The target is a barstar-domain protein from Eubacteriales, possibly one domain of a longer chain; barstar itself is the well-known inhibitor of the ribonuclease barnase. The binder is an antibody Fv with a heavy chain (HC) and a light chain (LC). Residues are numbered sequentially along each chain, not by an antibody scheme.

Target sequence: MKTLIIDAASIDSMYTIHDRFIAAFDFAECYGETLDSLHDYLCEINKFDAHVKILNNSRLEEAVGAKEAAALRRVLTDTEAENPRFTVEFVD

Starting binder, HC and LC: VH: EVQLVESGGGLVQPGGSLRLSCAASGFTISDYLIHWVRQAPGKGLEWVGWINADSDHANYADSVKGRFTISADTSKNTAYLQMNSLRAEDTAVYYCARGPHRDPDTGRRIHALDYWGQGTLVTVSS VL: DIQMTQSPSSLSASVGDRVTITCRASQDIYITLAWYQQKPGKAPKLLIYSASYLYSGVPSRFSGSGSGTDFTLTISSLQPEDFATYYCQQSFYKPRTFGQGTKVEIK

The two are predicted to dock like this:
């Protein structure tokens, strides 16, 4: 199992979010660094179980903006519903 | 030619306020993050914060949060740093810089600051 | 905050020397590290991004390596224009933090 813990207090932008996912799950260099690409790459995980834990979830809007935070959460929850190897939790 | 020019620096007393401008040319600021970075005399570099001019969302270092506000006027292609409740430790040269989306030669994402202005000095002294 | 520690704080070198500067992060920052060159009275200039990628227009004598916590900037043959202060910067964690700088001086 590969686990990525993201503390929203340690995030300054969506660029930082993408770097965390690339580092944790070894995304290819052609990764588009968009939420659509994130959804695609997470749904294609098939060699290991993946878990994402978002700490200080209530600070995510401050870190990346309200629209981006909502979209990121939707991508993660959609992926959890679509890929049996992927799970996510949001913690405060 | 890509260029960033800071202005508005000067001498101000503790507790005072000052507004810096970062005028951009050769690119559209709404396509980039515009960062503020400061350097105290004889010291190293310290990140202050950035703005996404497209979304009007800004992020700040904890040392300035609540006292500094970063804003942008896309019609003037200019970013601003409003500094309130200034302290002696805020004395520095203030640079604005841009963070490009991708390296034009390689297509790789750059999380670094490729163009910087010349800086403007802010001195906070009694 | 992630502390970025550069070594050495200063060095003296001659034109033609190989110069190596190290940067250590207090936590794993993946490859999310940039190197900047700054001359007196000037703004920093980007040299290297993502630990090892040479920015457009930067001479090939500059190279970077490392991942995780330990990073290196190398100048393969020092030129007169390379006497400057060099900074590393991480952008993996907020706040973005710089090393304290390494001053490269004429011997």
């Amino acid at each position: 199992m590969k686990t990525l813990i993201i503390d929203a207090a340690s995030i300054d932008s969506m660029y930082t979010i993408h770097d965390r996912f690339i580092a944790a799950f070894d995304f290819a260099e052609c990764y588009g660094e968009t939420l659509d690409s994130l959804h695609d790459y997470l749904c294609e995980i098939n060699k290991f179980d993946a878990h994402v834990k978002i700490l200080n979830n209530s600070r995510l809007e401050e870190a990346v903006g309200a629209k981006e935070a909502a979209a990121l959460r939707r991508v993660l929850t959609d992926t959890e519903a679509e890929n049996p190897r992927f799970t996510v939790e949001f913690v405060d | 030619e890509v260029q960033l020019v800071e202005s508005g620096g000067g001498l101000v007393q503790p507790g005072g306020s000052l507004r810096l401008s970062c005028a951009a040319s050769g690119f559209t600021i709404s396509d980039y993050l515009i960062h503020w970075v400061r350097q105290a005399p004889g010291k190293g570099l310290e990140w202050v914060g950035w703005i996404n001019a497209d979304s009007d969302h800004a992020n700040y270092a904890d040392s300035v949060k609540g006292r500094f506000t970063i804003s942008a006027d896309t019609s003037k292609n200019t970013a601003y740093l409003q500094m309130n409740s200034l302290r002696a430790e805020d004395t520095a040269v203030y640079y604005c810089a841009r963070g490009p989306h991708r390296d034009p030669d390689t297509g790789r994402r750059i999380h670094a600051l490729d163009y910087w202005g010349q800086g403007t000095l802010v001195t906070v002294s009694s | 905050d992630i502390q970025m520690t550069q070594s050495p704080s200063s060095l003296s070198a001659s034109v033609g020397d190989r110069v190596t500067i190290t940067c250590r992060a207090s936590q794993d920052i993946y490859i999310t590290l940039a190197w900047y060159q700054q001359k007196p009275g000037k703004a920093p200039k980007l040299l290297i991004y993502s630990a090892s990628y040479l920015y457009s227009g930067v001479p090939s004598r500059f190279s970077g390596s490392g991942s995780g916590t330990d990073f290196t900037l190398t100048i393969s043959s020092l030129q007169p224009e390379d006497f400057a202060t060099y900074y590393c910067q991480q952008s993996f964690y907020k706040p973005r933090t710089f090393g304290q700088g390494t001053k490269v001086e004429i011997k």

The starting design sits over a helix of the target, residues Y15 to A23, and the loops beside it. HC L33 and H111 lie against target Y15, and H111 also hydrogen-bonds to D19. HC R108 and R109 form salt bridges with the acidic loop residues E29 and E33. HC W50 and N59 meet D12, while H57 and K65 reach the E62 to G65 stretch. On the light chain, Y30, F92 and Y93 cover the helix around R20 and A23, K94 runs along the S10 to D12 loop, and R96 pairs with D12.

The structures and the binding outcomes here are all calculated; none has been measured. Each round changes the reference, meaning the best design so far, and a mutation is carried forward only when the new design is predicted to bind better. Contacts can shift slightly from one model to the next, even away from the mutation.

### Round 1: HC L33->E

HC L33 is in CDR-H1, where its greasy side chain rests against target Y15. The mutation puts a negatively charged glutamate there.

Predicted binding verdict, L33->E in the binder: improved. E33 still lies against Y15, and the modelled salt bridge between HC R109 and target E33 disappears. The listed contacts don't explain the gain. They show only that this spot beside Y15 tolerates an acidic side chain. E33 joins the reference.

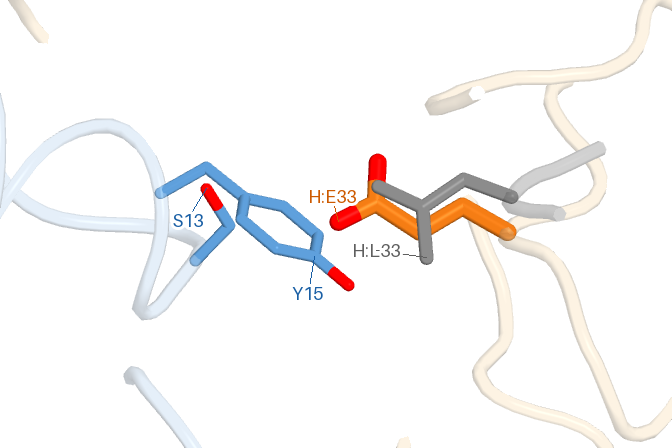
HC L33->E beside target S13 and Y15, with the old side chain in gray, the new one in orange and the target residues in blue. Dashes in these pictures mark polar contacts in a single prediction; only those that persist from model to model count as bonds in the text.

### Round 2: HC N59->Y with LC Y30->L

Two mutations arrive together. HC N59, in CDR-H2, touches D12, and its side chain hydrogen-bonds to the backbone of D12 and A63. LC Y30, in CDR-L1, lies over I22 and A23 on the helix.

With N59->Y and Y30->L, the binder is predicted to bind the target much less tightly. Y59 touches D12 and A63 but makes neither hydrogen bond, and L30 keeps only A23. Elsewhere, HC K65 loses its salt bridge with E62, HC H57 leaves V64 and LC F92 leaves D19. Lost polar contacts and a lost aromatic ring may both matter, but the pair cannot be untangled. The reference stays as it is.

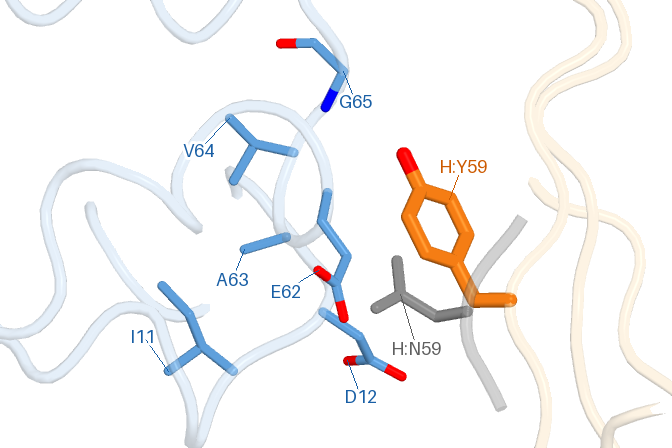
HC N59->Y with target I11, D12, E62, A63, V64 and G65.

### Round 3: LC K94->M

LC K94, in CDR-L3, lies along S10, I11 and D12, and its backbone pairs with the backbone of S10. Methionine is similar in length but carries no charge.

Relative to the reference, K94->M makes the binder a far poorer predicted binder of the target. Yet M94 keeps every one of those contacts, and HC R109 even gains a salt bridge with E33. The likeliest reason is the missing positive charge close to acidic D12, though no salt bridge is seen there in the reference. K94 stays.

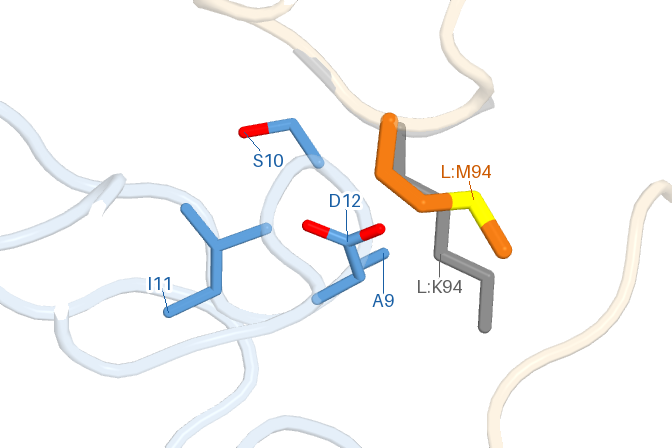
LC K94->M along the target loop, with A9, S10, I11 and D12.

### Round 4: HC R102->H

HC R102 is in CDR-H3, at the edge of the interface, where it only brushes target G32. Histidine is shorter and more weakly basic.

In comparison to the reference, the binder carrying R102->H shows essentially no change in predicted affinity for the target. H102 has no lasting contact with the target. Since the arginine had little contact to lose, the flat result is unsurprising. The reference keeps R102.

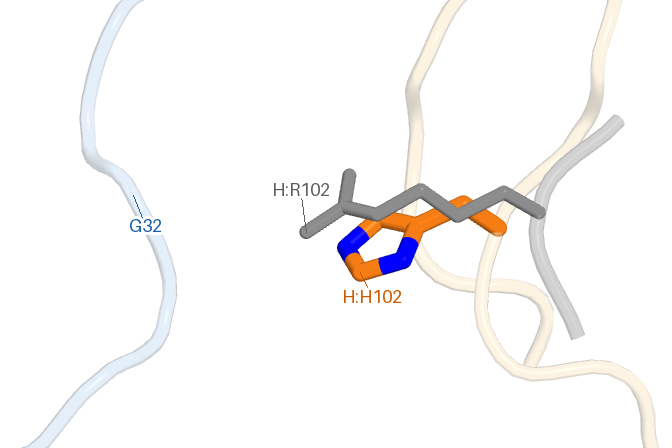
HC R102->H near target G32.

### Round 5: LC Y93->L

LC Y93, in CDR-L3, lays its aromatic ring against target R20. Leucine is also nonpolar, but smaller and without a ring.

For binding to the target, Y93->L is predicted to be strongly detrimental. L93 makes only slight contact with S10 and R20. New hydrogen bonds appear elsewhere, from LC Y53 to E29 and from LC R96 to S13, but they evidently don't make up for the change in the prediction. The probable cause is the loss of the broad aromatic surface over R20. Y93 stays.

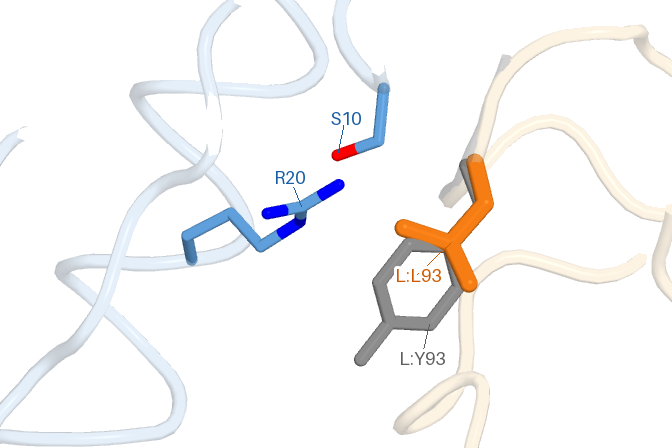
LC Y93->L with target S10 and R20.

### Round 6: HC H111->Y

HC H111 is in CDR-H3. In the reference it rests against Y15 and hydrogen-bonds to target E33. Tyrosine offers a larger ring with a hydroxyl group.

Predicted binding verdict, H111->Y in the binder: worsened. Y111 still covers Y15, but its hydrogen bond to E33 is gone. HC R109 picks up a salt bridge with E33, without rescuing the prediction. Contact with Y15 alone seems not to be enough here; a polar link to the nearby acid probably counts too. H111 remains in the reference.

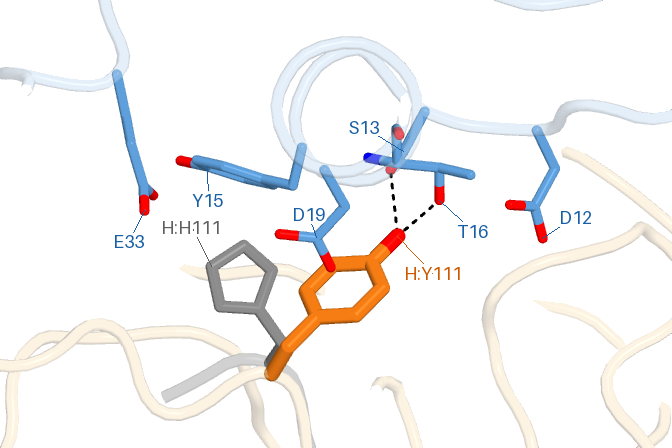
HC H111->Y with target D12, S13, Y15, T16, D19 and E33.

### Round 7: LC Y93->R

This round returns to LC position 93, where the tyrosine lies against R20, and tries a long, positively charged arginine.

With Y93->R, the binder is predicted to bind the target less tightly. R93 still lies against R20, but now two positive charges sit close together. Three contacts appear elsewhere: HC N59 to the backbone of E62, HC R109 to E33 and LC Y53 to E29. The likely problem is that the aromatic ring is gone and its replacement carries the same charge as R20. The reference keeps Y93.

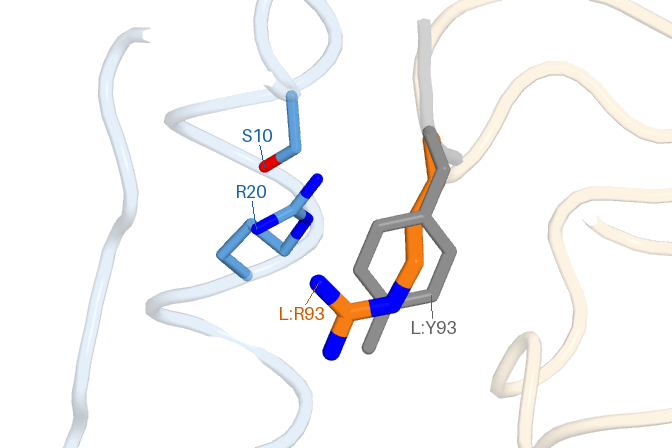
LC Y93->R with target S10 and R20.

### Round 8: HC R109->I with LC T32->A

Again two mutations come together. HC R109, in CDR-H3, lies against Y15 and hydrogen-bonds to it. LC T32, in CDR-L1, hydrogen-bonds to D19 on the helix. Isoleucine and alanine remove both polar groups.

Relative to the reference, R109->I with T32->A makes the binder a better predicted binder of the target. I109 touches both Y15 and E33, A32 is left with a faint contact to D19, and the backbone of LC S91 gains a hydrogen bond to T16. A nonpolar side chain may suit the face of Y15, but this round alone cannot say which mutation helps. Both join the reference.

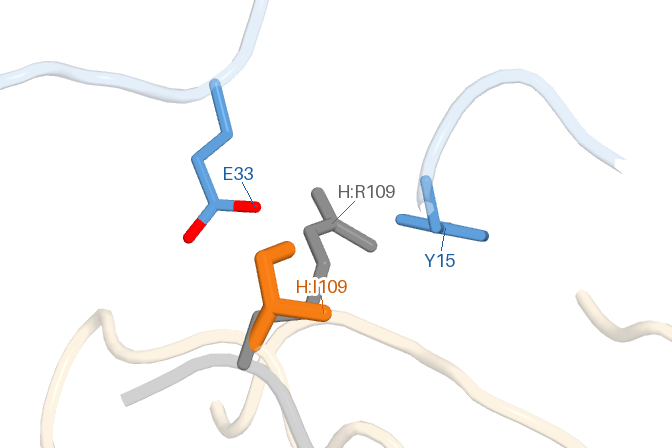
HC R109->I with target Y15 and E33.

### Round 9: LC F92->L

LC F92, in CDR-L3, lies against D19 and R20, and its backbone hydrogen-bonds to R20. Leucine keeps the greasy character but not the ring.

In comparison to the reference, the binder carrying F92->L shows a loss of predicted affinity for the target. L92 holds the same direct contacts, including the backbone hydrogen bond, while LC S91 loses its own to T16. The missing aromatic surface is a reasonable explanation. F92 stays.

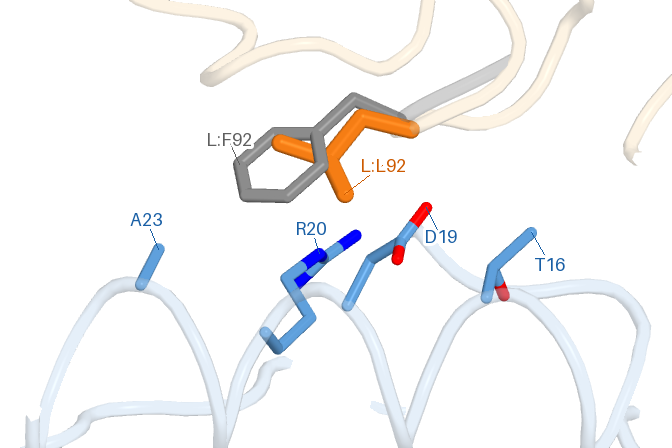
LC F92->L with target T16, D19, R20 and A23.

### Round 10: LC F92->I

The same phenylalanine is now replaced by isoleucine, another ringless, nonpolar side chain, branched closer to the backbone.

For binding to the target, F92->I is predicted to be strongly detrimental. I92 keeps R20 and its backbone hydrogen bond but trades D19 for T16. Around it, LC Y30 leaves D19, K94 leaves S10 and R96 no longer lies against D12. HC W50 and R108 gain polar contacts with D12 and E29, which do not offset the predicted loss. As with leucine, the absent ring is the likely fault. The reference is unchanged.

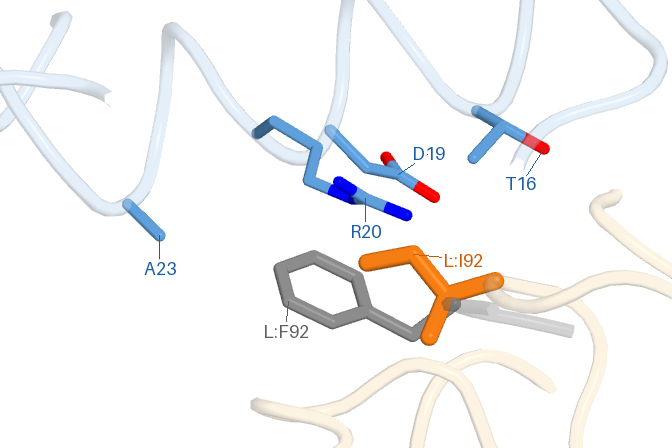
LC F92->I with target T16, D19, R20 and A23.

### Round 11: LC R96->N

LC R96, in CDR-L3, lies against target D12 and forms a salt bridge with it. Asparagine is shorter and polar but uncharged.

Predicted binding verdict, R96->N in the binder: worsened. N96 still hydrogen-bonds to D12, but the salt bridge is gone. An uncharged partner is probably a weaker match for this acid than arginine is. R96 stays.

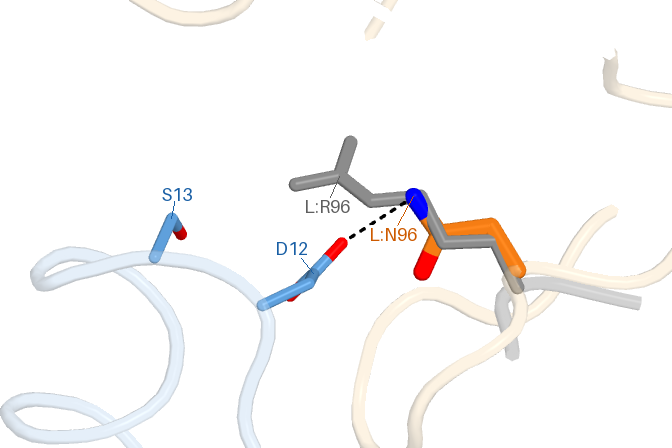
LC R96->N with target D12 and S13.

### Round 12: HC H111->R

HC H111 still rests against Y15 and hydrogen-bonds to E33. Arginine is longer and firmly positive.

With H111->R, the binder is predicted to bind the target more tightly. R111 forms salt bridges with both D19 and E33, lies against D19, and hydrogen-bonds through its side chain to the backbone of Y15. A positive charge between two acids is the natural explanation, and it fits the poorer prediction for uncharged tyrosine here. R111 joins the reference.

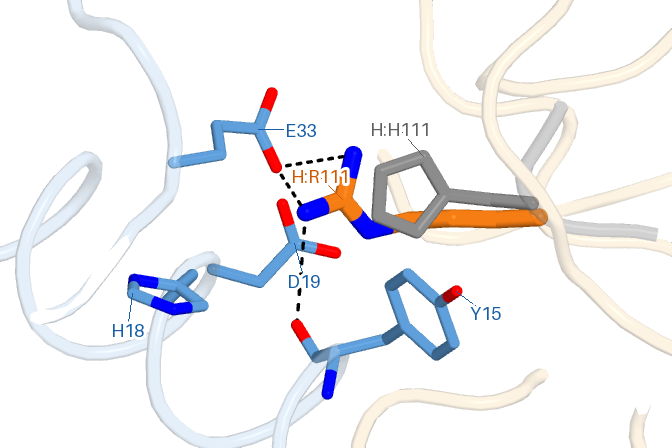
HC H111->R with target Y15, H18, D19 and E33.

### Round 13: HC I109->R

This mutation restores the original arginine at HC 109, where isoleucine now lies against Y15 and E33. R111 and LC A32 stay in place.

Relative to the reference, I109->R makes the binder a poorer predicted binder of the target. R109 touches the same two residues and adds a salt bridge with E33, while LC Y30 leaves D19 and LC S91 loses its hydrogen bond to T16. A nonpolar side chain apparently suits this place beside Y15 better than a charged one, even with an acid in reach. I109 stays.

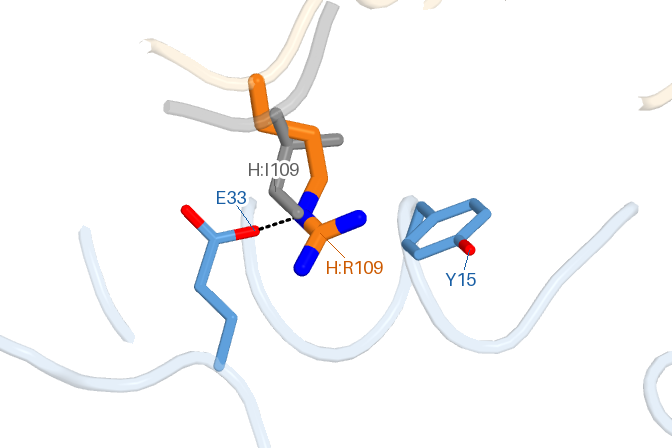
HC I109->R with target Y15 and E33.

### Round 14: HC G107->K

HC G107, in CDR-H3, has no lasting contact with the target. Lysine adds a long, positively charged side chain.

In comparison to the reference, the binder carrying G107->K shows essentially no change in predicted affinity for the target. K107 finds no lasting contact either, which fits the flat result. The reference keeps G107.

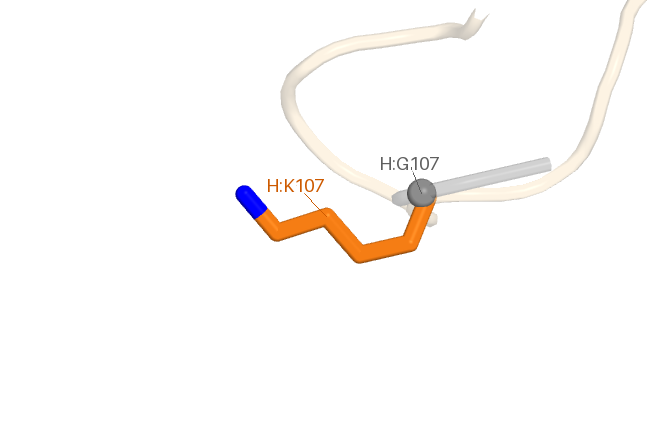
HC G107->K, with no target residue close enough to be drawn.

### Round 15: HC G107->K with LC A32->T

The same lysine is paired with a return to threonine at LC 32, where alanine has only a faint contact with D19.

For binding to the target, G107->K with A32->T is predicted to be roughly neutral. T32 regains its hydrogen bond to D19, K107 still reaches nothing, and LC Y30 leaves D19. With the lysine alone also predicted neutral, threonine and alanine look nearly interchangeable at LC 32 in this design. Neither mutation is carried forward.

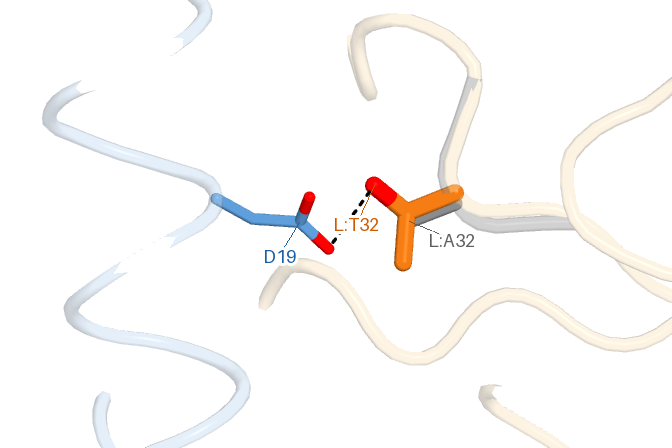
LC A32->T with target D19.

### Round 16: HC H101->Y

HC H101, in CDR-H3, makes only marginal contact with Y15. Tyrosine is larger and also aromatic.

Predicted binding verdict, H101->Y in the binder: steady. Y101 has the same marginal contact, and the side chain of HC R102 gains a hydrogen bond to the backbone of E33. Little changes at the mutated position, in keeping with the outcome. The reference keeps H101.

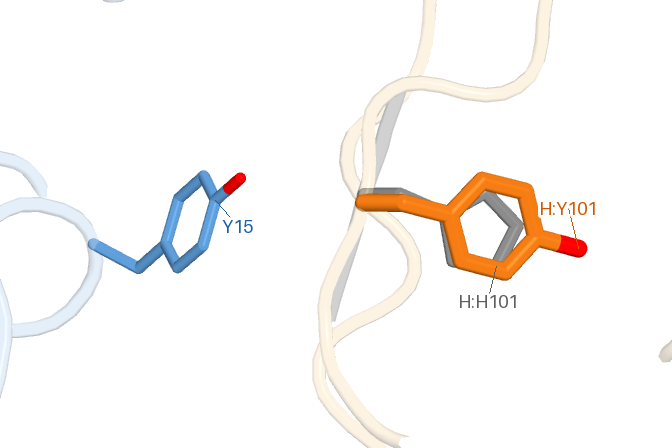
HC H101->Y near target Y15.

### Round 17: HC H101->I

The same histidine now gives way to isoleucine, which is aliphatic and has no ring.

With H101->I, the binder is predicted to bind the target less tightly. I101 loses the marginal contact with Y15, LC Y30 leaves D19 and LC S91 loses its hydrogen bond to T16. An aromatic side chain may be preferred here, but the direct contact is too slight to explain the drop with confidence. H101 stays.

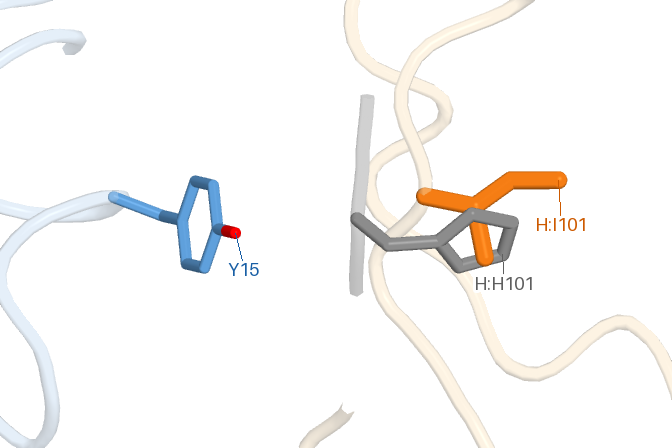
HC H101->I near target Y15.

### The final design

The best design overall is the one reached in round 12. It carries HC L33->E, R109->I and H111->R with LC T32->A, and is predicted to bind far better than the starting design.

Final binder, HC and LC: VH: EVQLVESGGGLVQPGGSLRLSCAASGFTISDYEIHWVRQAPGKGLEWVGWINADSDHANYADSVKGRFTISADTSKNTAYLQMNSLRAEDTAVYYCARGPHRDPDTGRIIRALDYWGQGTLVTVSS VL: DIQMTQSPSSLSASVGDRVTITCRASQDIYIALAWYQQKPGKAPKLLIYSASYLYSGVPSRFSGSGSGTDFTLTISSLQPEDFATYYCQQSFYKPRTFGQGTKVEIK

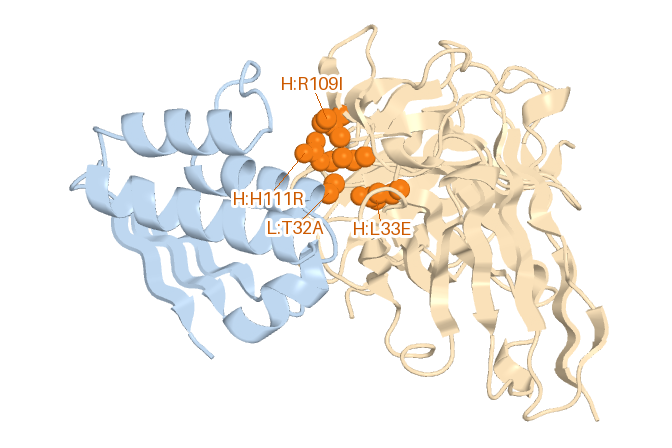
The whole final complex, with the target in pale blue, the binder in pale orange and the side chains that differ from the start as orange spheres.

### What this target wants from a binder

The predictions favor matching charge to the target's acids. HC 111 needs a positive side chain that can reach D19 and E33: arginine is predicted to be better than histidine, and tyrosine worse. LC 96 needs arginine for D12, as asparagine keeps a hydrogen bond but loses predicted affinity. LC 94 favors lysine over methionine, although the contacts barely show why.

Around R20, they favor aromatic rings. LC 92 wants phenylalanine rather than leucine or isoleucine, and LC 93 wants tyrosine rather than leucine or arginine, the latter adding a like charge.

Beside Y15, HC 109 favors isoleucine over arginine, so a new salt bridge is no guarantee of a gain. HC 33 favors glutamate over leucine for reasons the contacts leave open. HC 101 accepts histidine or tyrosine but not isoleucine.

HC N59 and LC Y30 are best kept together, since changing both is predicted to be very costly and their shares are unknown. HC W50, H57 and K65 also hold the D12 and E62 to G65 regions in the model, but they are never varied, so their importance is only presumed. HC 102, HC 107 and LC 32 look permissive for the changes tried, and offer little predicted gain.